# Shaping a nanobody against a DksA C4-type domain protein

A phenylalanine on a helix, with hydrophobic neighbors on one side and two aspartates on the other, marks this site on a DksA C4-type domain-containing protein from Chloroflexota. Every structure and binding outcome here is computed, not measured.

Target sequence: MGRWLSAEQVRAVAAVMRLFVEDDLANGVSPTRGLWCDACERVRPAPGFIRYEQRQVCNACATEYEIQRARGLVRSIKEYLTAIRARRNAERP

Starting nanobody: QVQLQESGGGSVQPGGSLTLSCAASGYIFSRHAVGWFRQAPGKENEGVAAITSKGDRTTYADSVKGRFTISRDNAKDTVYLRMNSLKPEDTAIYYCASRVRRPGEPVYDMYWGQGTQVTVSS

Numbering is sequential along each chain, not by an antibody scheme. Initially, the nanobody's CDR1 and CDR2 loops face the helix bearing target F20, D23 and D24, while CDR3 also reaches the strand at target I50 and R51. Each variant mutates the best design so far and is compared with it.

## 1. What does R57Y/R99N/Y108D do?

Prediction: The variant ranks lower. CDR2 position 57 loses its salt bridge to target E22, and CDR3 position 99 loses its bonds to target D24 and the F49 backbone. Binder D108 also puts a negative charge beside target D24. Any of these could contribute.

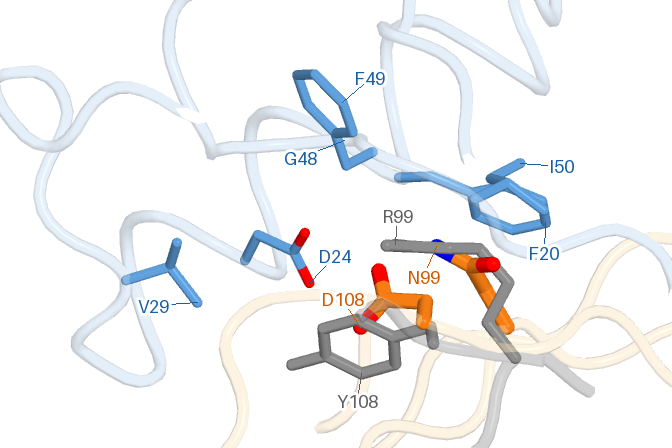
Y108D and R99N, with old side chains gray and new ones orange, near target F20, D24 and F49 in blue. These views use one predicted model apiece and draw its polar contacts as dashes; the discussion ignores those that don't recur across predictions.

## 2. How does A50P fare in CDR2?

Prediction: Predicted affinity decreases. Proline still rests against target V16 and L19, but binder T59 loses both contacts, and framework E46 loses its hydrogen bond to target Q9. The rigid ring may distort the surrounding backbone.

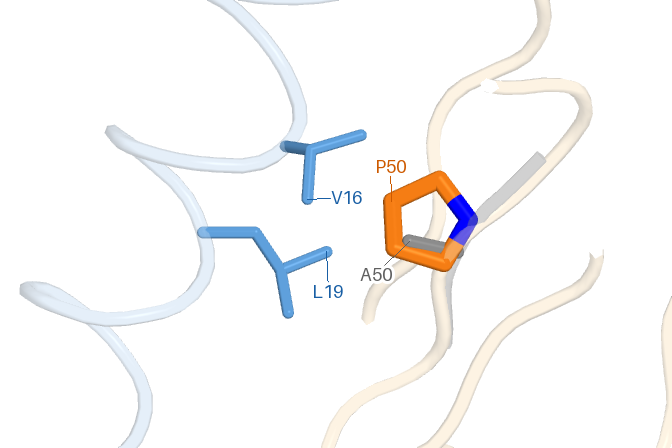
A50P beside target V16 and L19.

## 3. What follows from R102W/V107Q/Y108W/M110I in CDR3?

Prediction: A weaker binder is expected. Binder V107 nestles among target F49, I50, R51 and Q56, whereas polar glutamine keeps only R51. Binder W108 gives up a hydrogen bond to target D24, I110 leaves target F20 for I50 and Y52, and binder W102 finds no lasting partner.

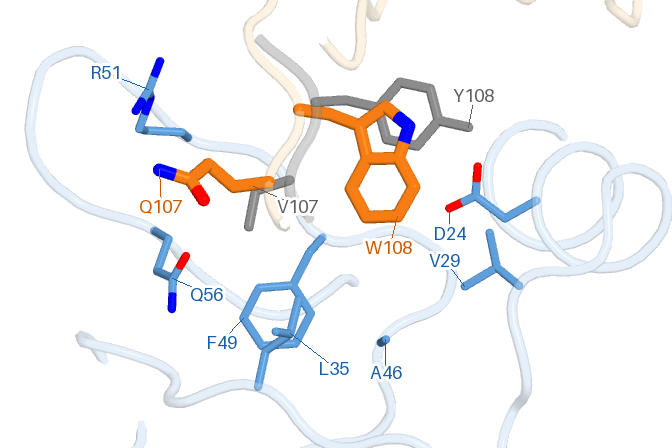
Y108W and V107Q near target D24, F49 and R51.

## 4. What happens with A33K/R99K/P106W/D109W?

Prediction: This is a large predicted loss. Beforehand, CDR1 residue A33 lies against target F20 and D23, and binder R99 and D109 pair with target D24 and R51, respectively. The variant cannot be placed reliably on the target, so its contacts offer no explanation.

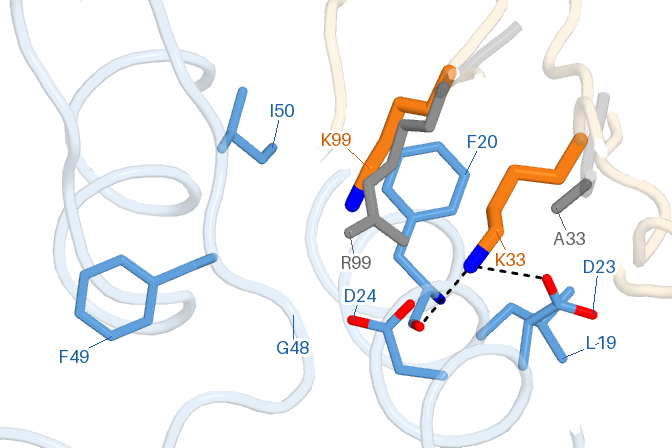
R99K and A33K with target F20, D23 and D24.

## 5. Does V107I make a difference?

Prediction: The ranking is essentially unchanged, so valine stays. Isoleucine keeps the same neighbors and also reaches target L35. This patch seems to accept an extra carbon without rewarding it.

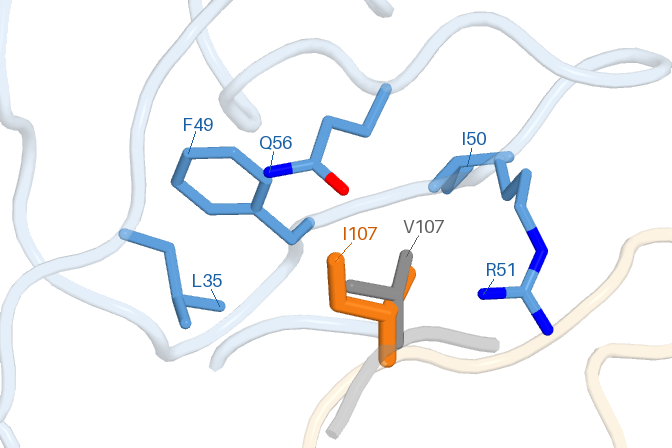
V107I among target L35, F49, I50, R51 and Q56.

## 6. What does R31I do in CDR1?

Prediction: Predicted affinity increases, and R31I is carried forward. Arginine only grazes target D23 and N27, and isoleucine has no persistent contact. Elsewhere contacts come and go, with framework N45 now meeting target A70. The effect may be indirect, as the local contacts do not explain it.

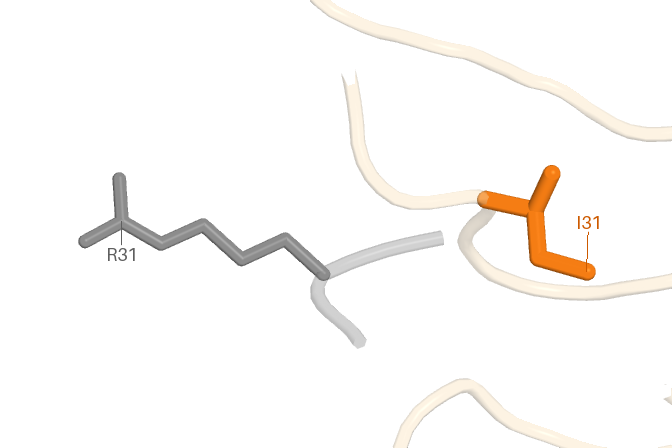
R31I, with the old binder overlaid on the new pose and no target residue near enough to draw.

## 7. What about H32R next door?

Prediction: It ranks about the same, and histidine stays. Both side chains merely brush target D23 and N27, and the added positive charge forms no salt bridge.

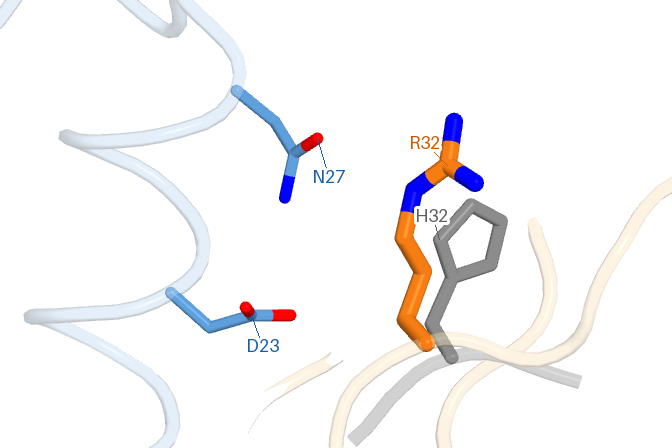
H32R near target D23 and N27.

## 8. How does A50G/Y108P/D109S compare?

Prediction: It ranks higher, and all three mutations are kept. Binder G50 eases away from target V16 and L19, and binder positions 105 and 109 lose salt bridges to target R51. Binder P108 preserves the backbone hydrogen bond to that arginine. Lost contacts do not explain a gain; proline might stiffen CDR3 in a suitable shape, but its effect is not isolated.

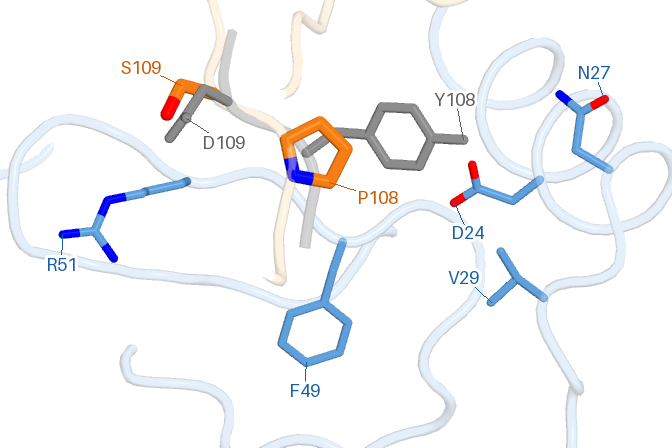
Y108P and D109S near target D24, F49 and R51.

## 9. What comes of G50A/R99T/P108Y/S109E?

Prediction: Predicted affinity decreases sharply. Binder positions 50 and 108 revert and recover their earlier packing, while E109 touches target R51 without a salt bridge. Binder T99 still meets target F20 but seems too short to reach D24, F49 or I50, one plausible cause among four mutations.

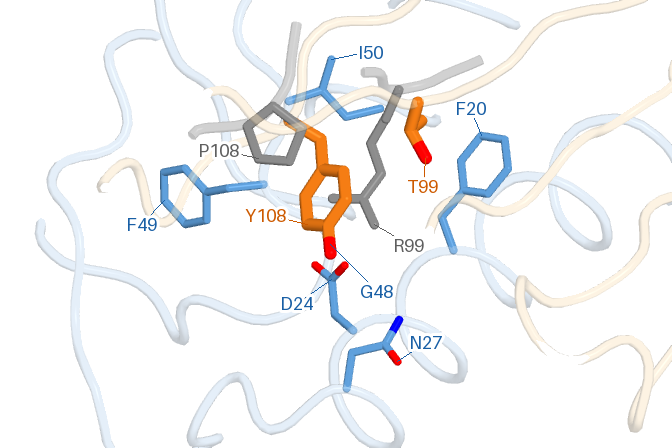
R99T and P108Y near target F20, D24 and I50.

## 10. Where does R99Y/R102E/M110L rank?

Prediction: It is roughly level and is not adopted. Binder Y99 covers target F20 and I50 and hydrogen-bonds to D24 and the F49 backbone, apparently doing much of arginine's job. Binder E102 pairs with target R51, while position 110 loses its contacts with target R51 and Y52.

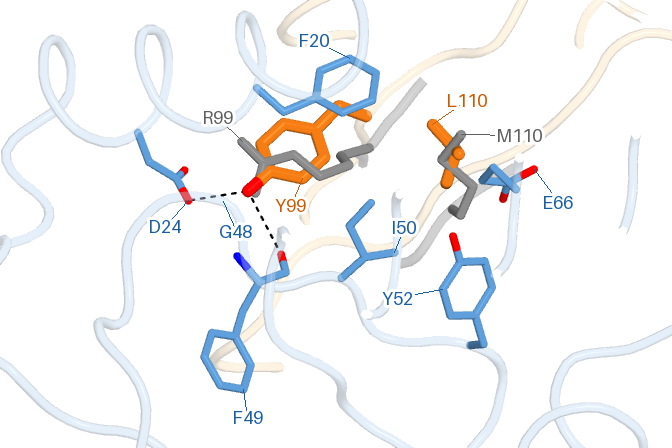
R99Y and M110L near target F20, D24 and I50.

## 11. What is the effect of A33F/S53D/R99Y/S109D?

Prediction: A much weaker binder is expected. Binder F33 loses the backbone hydrogen bond to target D23, and D53 trades serine's side-chain bonds for a like charge beside that aspartate. Binder Y99 bonds to target D23 instead of D24 and F49. Crowding and repulsion may outweigh the restored salt bridges to target R51.

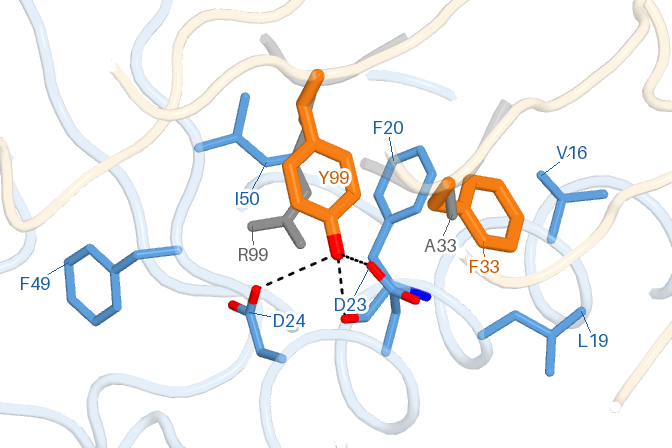
R99Y and A33F near target L19, F20, D23 and D24.

## 12. How does G55D/R99Y/R102E/M110L fare?

Prediction: The result is a predicted gain, and all four mutations are carried forward. Binder Y99 again bonds to target D24 and F49, L110 reaches target M17 and E66, and binder E102 has no stable partner. Only G55D in CDR2 separates this from variant 10, so it appears to tip the balance in this combination. Its glancing contact with target A26 does not show why.

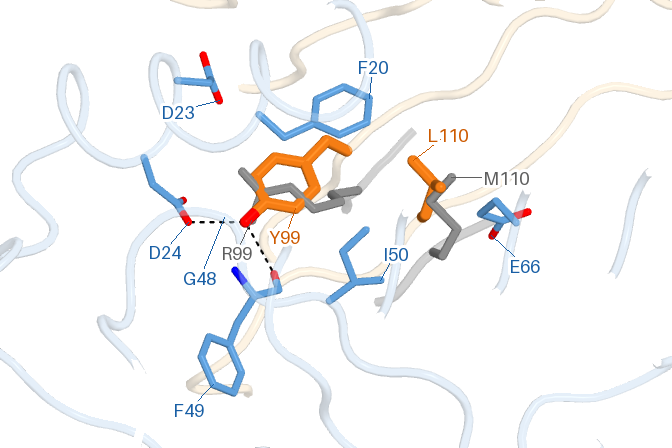
R99Y and M110L near target F20, D24, I50 and E66.

## 13. What does Y99R/P106E/L110F change?

Prediction: The design ranks lower. Binder R99 and E106 form salt bridges with target D24 and R33, respectively, and binder F110 adds target Y52. However, binder R101 loses its own bridge to target D24, and F37 loses target M17. The new contacts may come at the expense of existing ones.

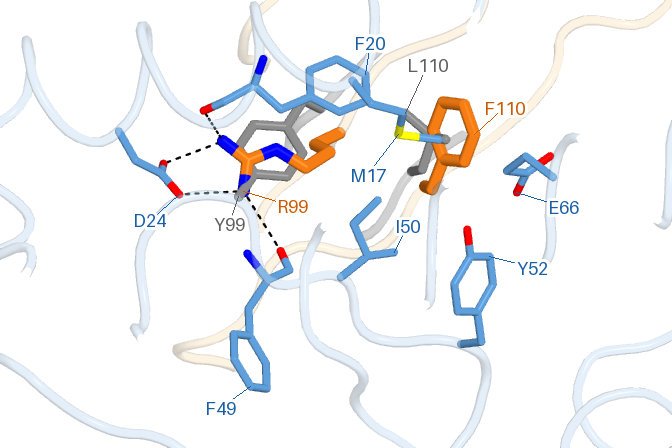
Y99R and L110F near target M17, F20, D24 and Y52.

## 14. What happens with A33Y alone?

Prediction: It ranks far lower. Position 33 keeps target F20 but exchanges D23 for L19, and the nanobody shifts, losing framework contacts with target M17 and A70. There is probably too little room for a ring, consistent with the large predicted losses in variants carrying lysine or phenylalanine here.

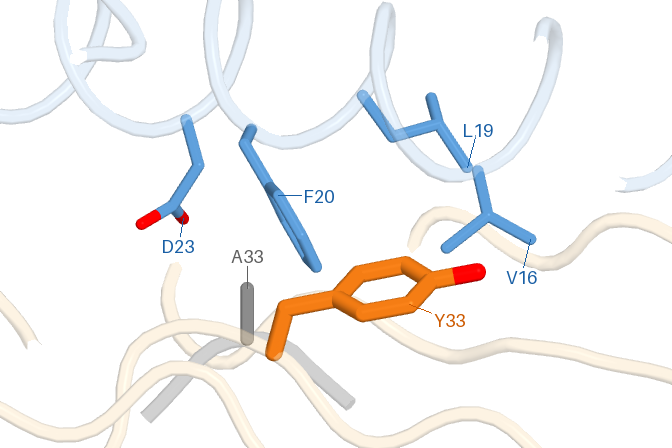
A33Y beside target L19, F20 and D23.

## 15. How does Y99W compare?

Prediction: Predicted affinity decreases steeply. Tryptophan retains tyrosine's packing and the bond to the target F49 backbone, but not the hydrogen bond to target D24. Binder S53 also loses its bond to target N27. The missing hydroxyl and added bulk may both matter.

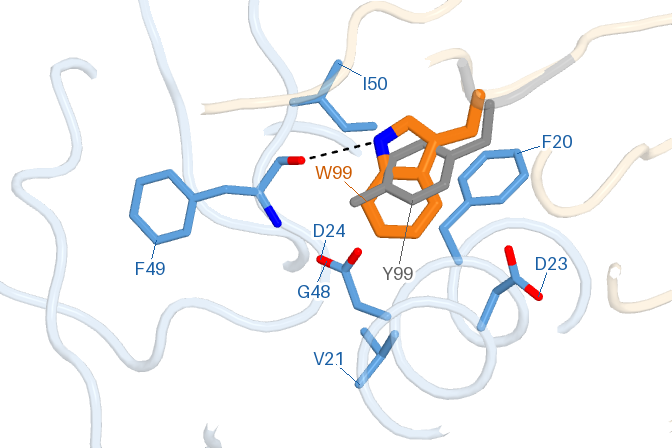
Y99W among target F20, D23, D24 and F49.

## 16. What does S53R do in CDR2?

Prediction: A predicted loss follows. Arginine keeps the backbone hydrogen bond to target D23 but loses serine's side-chain bonds to target D23 and N27, and makes no salt bridge. A short hydroxyl group seems to fit better than a long charged chain.

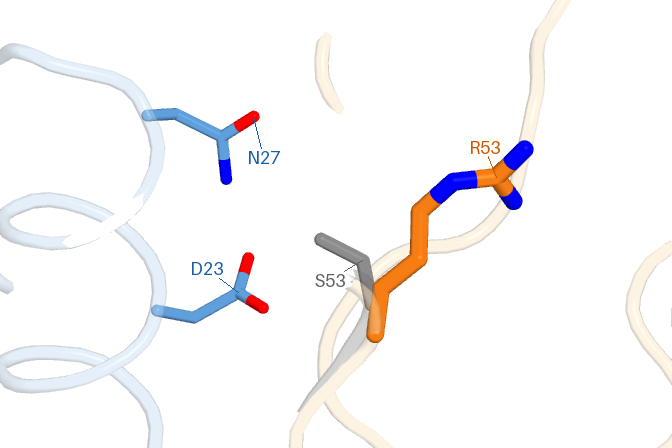
S53R beside target D23 and N27.

## What does this target want from a binder?

The overall best is variant 12, which carries R31I/A50G/G55D/R99Y/R102E/Y108P/D109S/M110L. It ranks far higher than the start, and its interface is modelled with confidence.

Final nanobody: QVQLQESGGGSVQPGGSLTLSCAASGYIFSIHAVGWFRQAPGKENEGVAGITSKDDRTTYADSVKGRFTISRDNAKDTVYLRMNSLKPEDTAIYYCASYVREPGEPVPSLYWGQGTQVTVSS

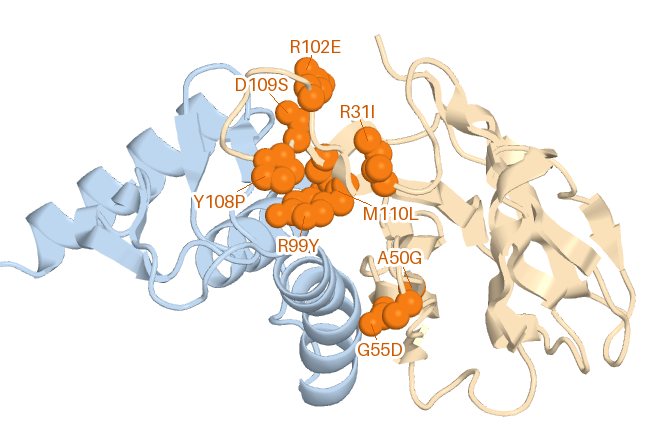
The final complex, with the target pale blue, the binder pale orange and side chains that differ from the start as orange spheres.

The predictions favor surrounding target F20 while hydrogen-bonding to the nearby aspartates. Binder position 99 does both with tyrosine or arginine, which can reach target D24 and the F49 backbone together. A small alanine at 33 fits against target F20, and serine at 53 bonds to target D23 and N27. Binder R57 and R101 complement the helix's acidic side chains.

Along the target strand, the favored design has an aliphatic residue at 107, proline at 108 with a backbone bond to target R51, and leucine at 110 bridging strand and helix. Framework F37 covers target V13, V16 and M17. Binder I31 and D55 are also favored, despite little direct contact.

The predictions argue against bulk at 33, proline at 50, charge at 53 and tryptophan at 99. Less certainly, they disfavor short side chains at 99 and acids close to target D23 or D24. Extra salt bridges alone do not ensure higher predicted affinity.